The target is the DNA polymerase beta domain protein region from Tolumonas auensis.

Target sequence: MKTDEKYGLPIQVVEQLKHIFRSEPRISKVILFGSRAKGNYRNGSDIDLCIEANALTLFDLLKLSDVIEELYLPWKVDLVLMHTIDNPELLKHIQRVGLEFFSSVDEIDETL

Starting nanobody, numbered sequentially rather than by an antibody scheme: QVQLVESGGGLVQAGGSLKVSCAASGRTSGRLNRAWFRQAPGKEREFVSGISRGGSTYYADSVKGRFTISRDNTKNTVSLQMDSLKPEDTAVYYCAAGFATLYFGGSSRNFLYWGQGTQVTVSS

Modelled complex:
């Protein structure tokens, strides 16, 4: 059992990505989809993330992608804004297999 | 800040072949997923093929086995080799770029950068 992995990724990588999402308050949720959500990924498979952020534009998404690229991860991180998806097959896939990757509510510090 | 220029369109007989290319320039253009969409008169723009920045390729069912997408990172150019062309392939072919997923052909609204298009006409 690999307790230091999630979605087939080192937990450190998952936390690095979550830190980036935390720094953008307009993001309410991030949903993992694609092969890593289905469980049929290869080690080099992409990280496919759907961003729930009604106030973000595609230009904002580009800037977010640039920040992620500076982590120099061995996997590609592909993003999509939920509110811009007009492909019903993609929407059905995300609804059926999507896994919550990040939520702004769950990231609240509960200790003082 | 990214510019995309298509080339290579034209007129070809059914059963023939044609290659369209898309050159990209501008900051971050080499780090983007690339895709081809097409639009016939009176129809919705539809996904044709895509290639991720990591080299994974994607094809619409209607073109699988006939079209081949490739990427030359040194020239920052994506090409679509179209073989066994049919009159139904007649359309304006657009290249697109972004960090948008190519899963299920992605979503055209999620691509930030678009070319002006190149006409492909397949005569019967």
């Amino acid at each position: 059992m690999k307790t230091d992995e999630k979605y087939g990724l080192p937990i450190q990588v998952v936390e690095q990505l979550k830190h980036i999402f935390r720094s953008e308050p307009r993001i309410s949720k991030v949903i993992l989809f694609g092969s890593r959500a289905k469980g049929n990924y290869r080690n080099g498979s992409d990280i496919d993330l759907c961003i729930e952020a009604n106030a973000l534009t595609l230009f904002d998404l580009l800037k977010l992608s640039d920040v992620i690229e500076e982590l120099y991860l061995p996997w590609k991180v592909d993003l999509v804004l939920m509110h811009t998806i007009d492909n019903p097959e993609l929407l059905k896939h995300i609804q059926r297999v999507g896994l919550e990757f990040f939520s702004s509510v769950d990231e609240i510090d509960e200790t003082l | 800040q990214v510019q995309l220029v298509e080339s290579g369109g034209g007129l070809v007989q059914a059963g023939g072949s044609l290659k369209v290319s898309c050159a990209a320039s501008g900051r971050t253009s080499g780090r983007l997923n690339r895709a081809w969409f097409r639009q016939a008169p009176g129809k919705e723009r539809e996904f044709v093929s895509g290639i991720s920045r990591g080299g994974s390729t994607y094809y619409a069912d209607s073109v699988k086995g006939r079209f081949t997408i490739s990427r030359d990172n040194t020239k920052n150019t994506v090409s679509l080799q179209m073989d066994s062309l049919k009159p139904e392939d007649t359309a304006v072919y657009y290249c697109a770029a972004g960090f948008a997923t190519l899963y299920f052909g992605g979503s055209s609204r999620n691509f930030l950068y678009w070319g002006q298009g190149t006409q492909v006409t397949v005569s019967s």

All structures and binding effects described here are computed predictions, not experimental measurements.

## Mutant 1: S52D and Y103M

The binder's S52, in CDR2, has no consistent partner, while its Y103, in CDR3, lies against target G34 and H93 and hydrogen-bonds to the S35 backbone. With S52D and Y103M together, predicted binding is improved, and both are kept.

M103 rests on target F33 and G34, and binder T101 gains contact with target L90. D52 sits near the like-charged target D46, and binder R53 loses its salt bridge to target E69. Better hydrophobic packing may outweigh these costs, but neither substitution can be credited alone.

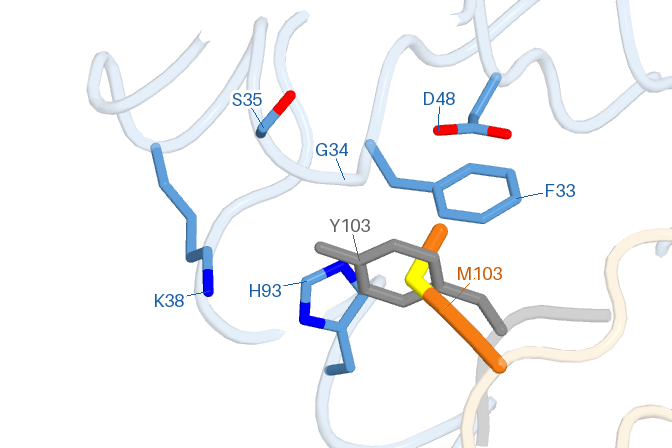
Y103M near target F33, G34, S35 and H93, with the old side chain gray, the new one orange and target residues blue. Only one of the repeated predictions is pictured each time, with dashes for its possible hydrogen bonds; the text goes by what most predictions agree on, which may be fewer bonds.

## Mutant 2: G106L

G106L replaces a CDR3 glycine whose backbone hydrogen-bonds to target N87. Computed binding goes down sharply, and glycine stays. The mutant cannot be placed reliably on the target, perhaps because the loop lacks room for leucine or needs glycine's backbone freedom.

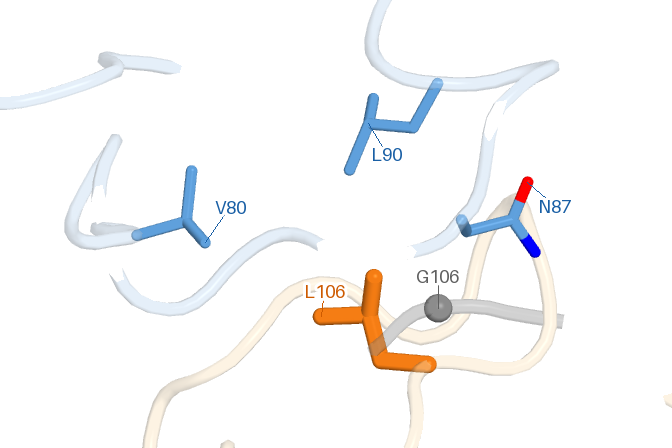
G106L near target V80, N87 and L90.

## Mutant 3: R53F

In CDR2, R53 touches target K76, hydrogen-bonds to the V77 backbone and forms a salt bridge with D78. R53F is a poorer predicted binder than the best design so far and is dropped. Phenylalanine still touches K76 but makes neither polar interaction, which probably explains the decline. Binder L112 also loses contact with target F59.

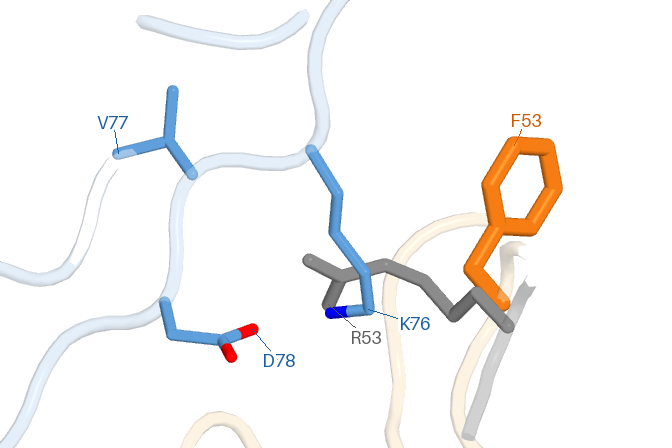
R53F beside target K76, V77 and D78.

## Mutant 4: F99V

F99, in CDR3, lies against target helix residues L62 and S65 and shares a backbone hydrogen bond with L79. F99V is predicted to be helpful and is carried forward.

Valine preserves that bond and the S65 contact while exchanging target L62 for L61, and binder M103 now reaches target H93. A compact hydrophobic side chain may fit beside this helix more easily than an aromatic ring.

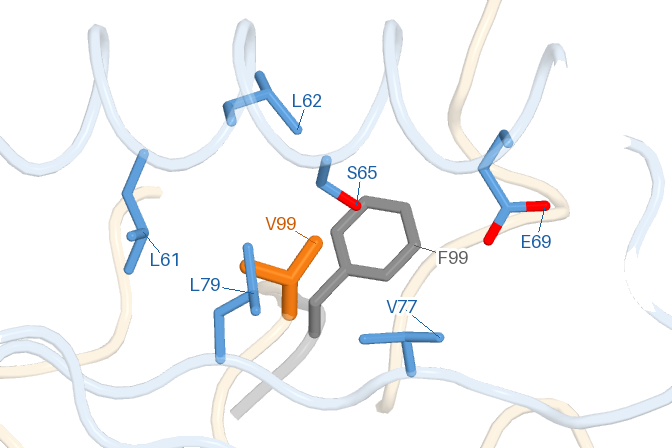
F99V among target L61, L62, S65 and L79.

## Mutant 5: L32A and N33D

In CDR1, L32 only grazes target L62, and N33 hydrogen-bonds to target D78. Combining L32A and N33D greatly reduces predicted binding, so the pair is rejected. No dependable model of the complex emerges. Alanine might leave the loop poorly supported, but this mutant cannot separate the two effects.

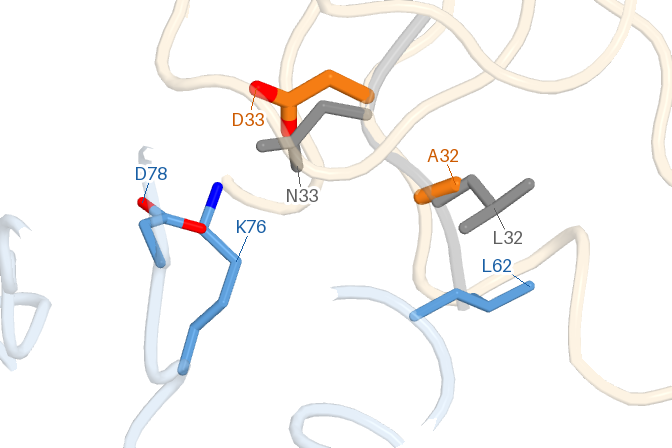
L32A and N33D near target L62, K76 and D78.

## Mutant 6: R109K

R109, in CDR3, touches target T84 and forms a salt bridge with D86. R109K leaves predicted binding essentially unchanged, and arginine is retained. Lysine touches only D86, without the salt bridge, suggesting that this ion pair contributes little.

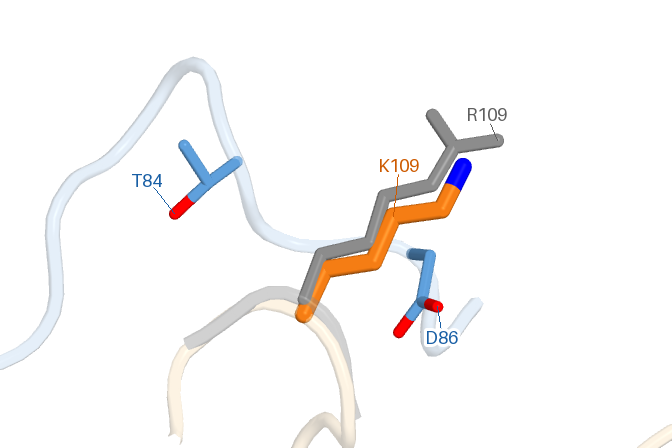
R109K beside target T84 and D86.

## Mutant 7: N110S

N110, in CDR3, contacts target V80 and hydrogen-bonds to T84 and the L81 backbone. With N110S, computed binding goes up, making this the best design so far. Serine keeps only the T84 bond. A smaller polar group may make it with less strain, although the contacts alone do not explain the gain.

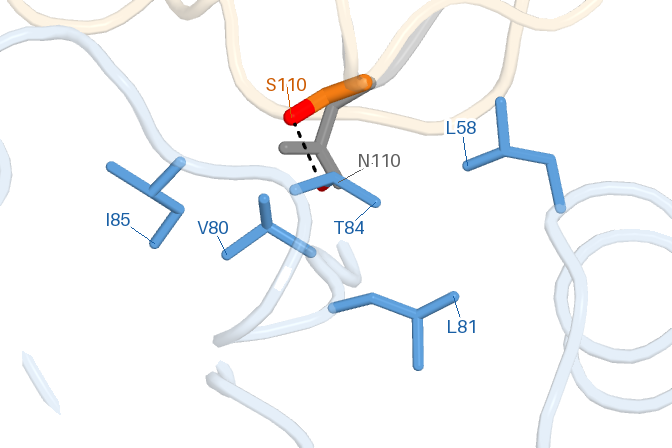
N110S near target V80, L81 and T84.

## Mutant 8: F111S

F111, in CDR3, makes only marginal contact with target L58. F111S is predicted to be very harmful and is discarded. Its position on the target is uncertain. So light a contact hardly accounts for the loss, and the ring may instead support the binder's own loop.

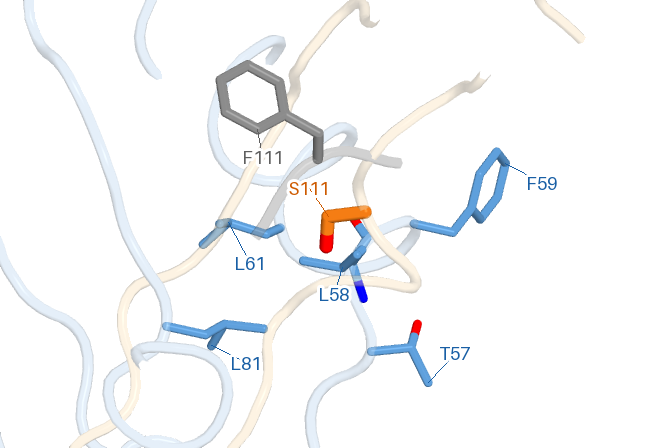
F111S overlaid on the earlier design's pose, near target L58, F59 and L61.

## Mutant 9: R109E

R109E reverses the charge of the CDR3 arginine that touches target T84 and pairs with D86. The mutant is a far poorer predicted binder and is set aside. It yields no convincing bound arrangement. Since lysine is tolerated without a salt bridge, repulsion from D86 is a likelier cause than loss of the bridge.

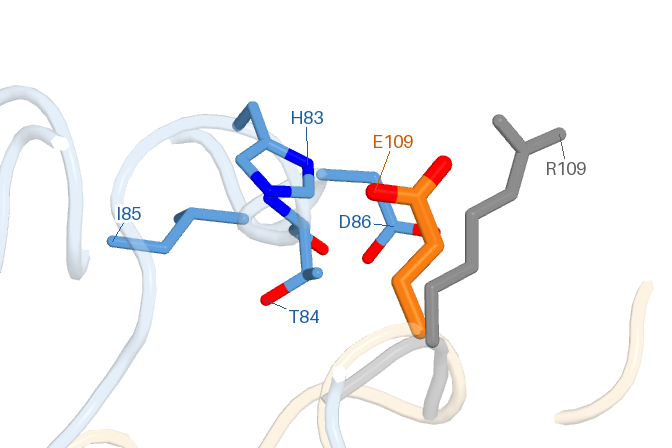
R109E overlaid on the earlier design's pose, near target T84 and D86.

## Mutant 10: R53K

In the best design so far, binder R53 forms salt bridges with target E69 and D78, touches K76 and hydrogen-bonds to the V77 backbone. R53K is predicted to be harmless but is not adopted.

Lysine keeps all of these except the D78 bridge. Among nearby shifts, binder N33 loses its bond to D78, and binder T101 gains a backbone bond to target L79. The contrast with phenylalanine suggests that a positive hydrogen-bond donor is what matters here.

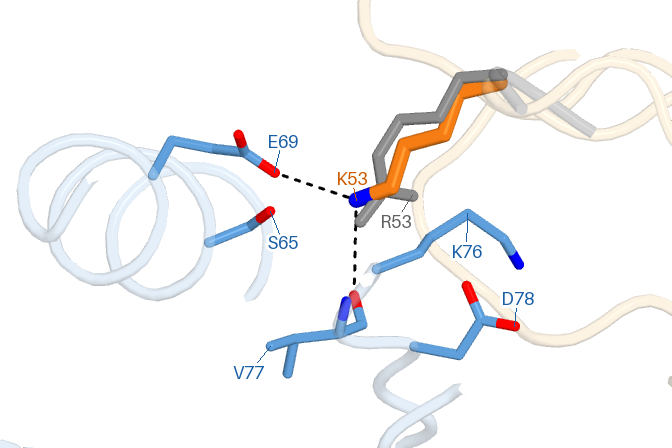
R53K among target E69, K76, V77 and D78.

## Mutant 11: F104L

F104, in CDR3, rests against target helix residues E89, L90 and H93, and its backbone hydrogen-bonds to N87. After F104L, computed binding is about the same, and phenylalanine stays.

Leucine retains the N87 bond and H93 contact, so the full ring appears dispensable. Target D86 trades its salt bridge with binder R109 for a hydrogen bond with binder S108.

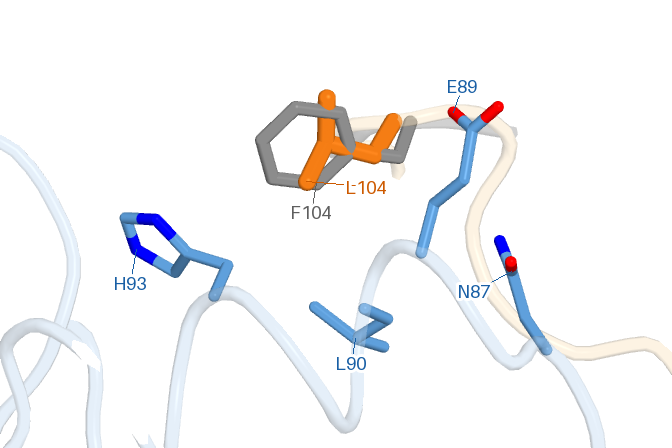
F104L beside target N87, E89, L90 and H93.

## Mutant 12: N33D

N33D, now made alone, replaces the CDR1 asparagine that hydrogen-bonds to target D78. Predicted binding is improved, and the substitution is kept.

D33 lies near the like-charged D78, which is ordinarily unfavorable. Binder R53 and R109 lose their salt bridges to target D78 and D86, respectively, and binder L112 leaves target L62. In exchange, binder V99 gains contact with target L62 and L79, and R109 bonds to the target H83 backbone. This repacking may supply the benefit, which D33's own contact does not explain. L32A now looks the likelier problem in mutant 5, although that design also lacks N110S.

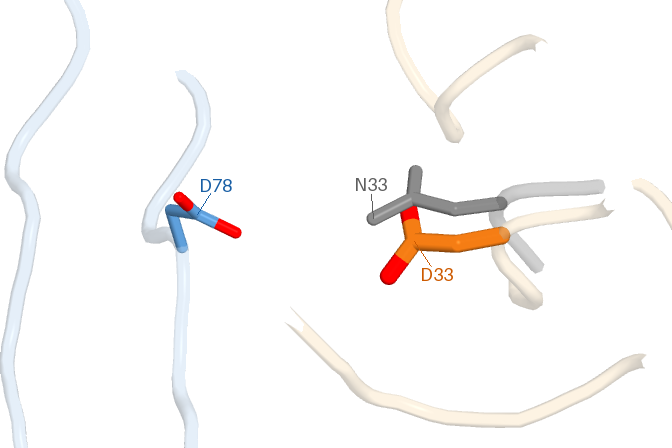
N33D beside target D78.

## Mutant 13: M103D and G105S

In CDR3, M103 covers target F33 and G34, while G105 just brushes target N87. With M103D and G105S, computed binding goes down steeply, and neither is kept. The complex cannot be modelled with confidence. Placing a charge against F33 could be costly, or serine could distort the loop, but the two causes cannot be distinguished.

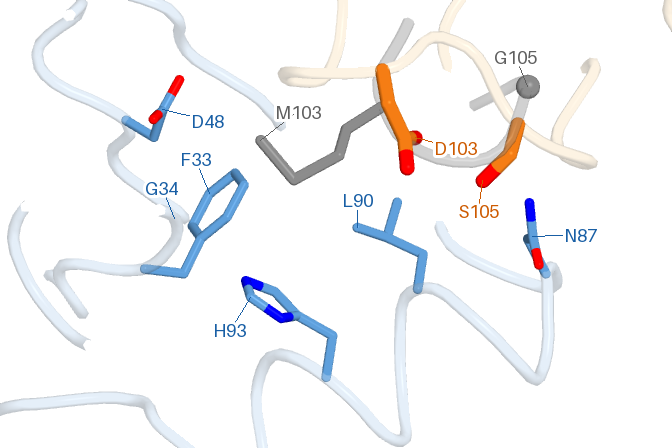
M103D and G105S overlaid on the earlier design's pose, near target F33, G34 and N87.

## Mutant 14: L112A

L112, in CDR3, contacts the hydrophobic target residues L58 and F59. L112A is predicted to be harmless, though leucine is retained. Alanine reaches both partners, so a small nonpolar group seems sufficient.

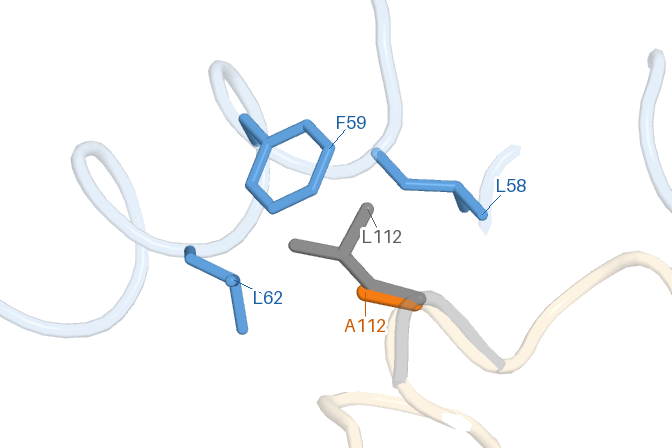
L112A near target L58, F59 and L62.

## Mutant 15: R31Y

R31, in CDR1, forms a salt bridge with target E70. R31Y leaves predicted binding effectively unchanged and is not carried forward. Tyrosine finds no lasting partner, while binder R109 swaps its bond to target H83 for a salt bridge with D86. The E70 bridge may be minor, or its loss may be offset.

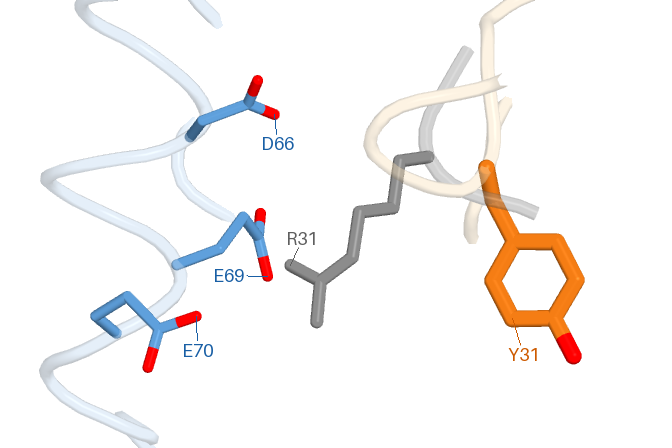
R31Y near target D66, E69 and E70.

## Mutant 16: R27F

R27, in CDR1, touches target L62 and forms a salt bridge with D66. R27F is a comparable predicted binder, and arginine remains. Phenylalanine makes no persistent target contact, suggesting that these interactions add little.

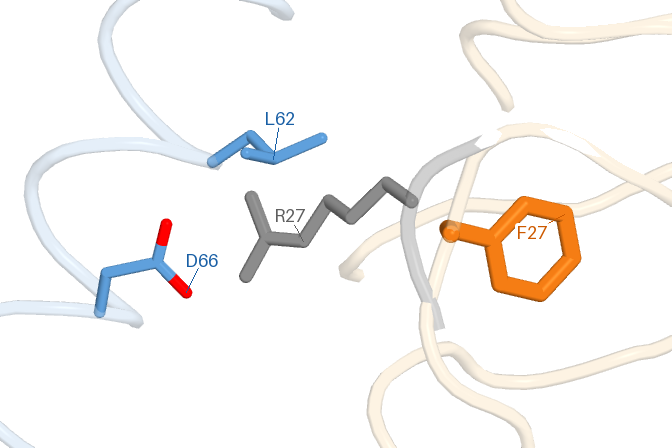
R27F near target L62 and D66.

## What the target wants from a binder

The best design overall is mutant 12, which carries N33D, S52D, F99V, Y103M and N110S. It is a far better predicted binder than the starting nanobody, and its interface is modelled with confidence.

Final sequence: QVQLVESGGGLVQAGGSLKVSCAASGRTSGRLDRAWFRQAPGKEREFVSGIDRGGSTYYADSVKGRFTISRDNTKNTVSLQMDSLKPEDTAVYYCAAGVATLMFGGSSRSFLYWGQGTQVTVSS

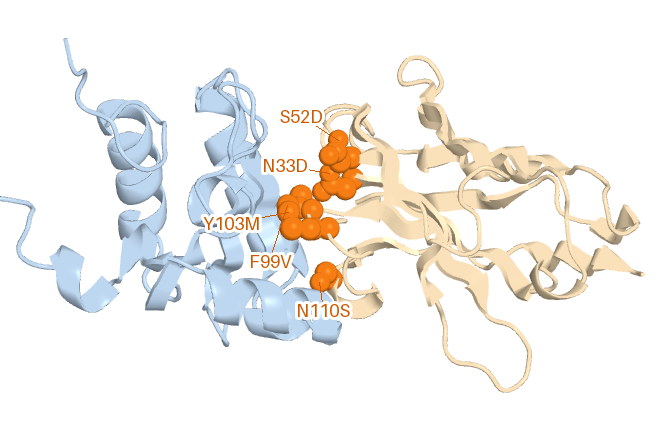
The final complex, with the target pale blue, the binder pale orange and side chains that differ from the start shown as orange spheres.

The predictions favor an interface carried mainly by CDR3. Its nonpolar contacts come from a compact residue at binder position 99 against target L61, L62 and L79, from T101 and M103 around target F33, and from phenylalanine or leucine at 104 against target H93. Its polar contacts include a small serine at 110 bonding to target T84, and the backbones of 104 and 106 bonding to target N87. Outside CDR3, they favor a positive hydrogen-bond donor at binder position 53 and, less intuitively, aspartate at 33. Binder D52 ends up paired with target K76, but is never tested alone.

Binder positions 27, 31 and 112 each tolerate the substitution tried. The predictions disfavor a negative charge at 109, phenylalanine at 53, bulk at 106 and the M103D and G105S pair. They also argue against shrinking F111 and probably L32, hydrophobic binder residues that scarcely meet the target but may hold the loops in shape.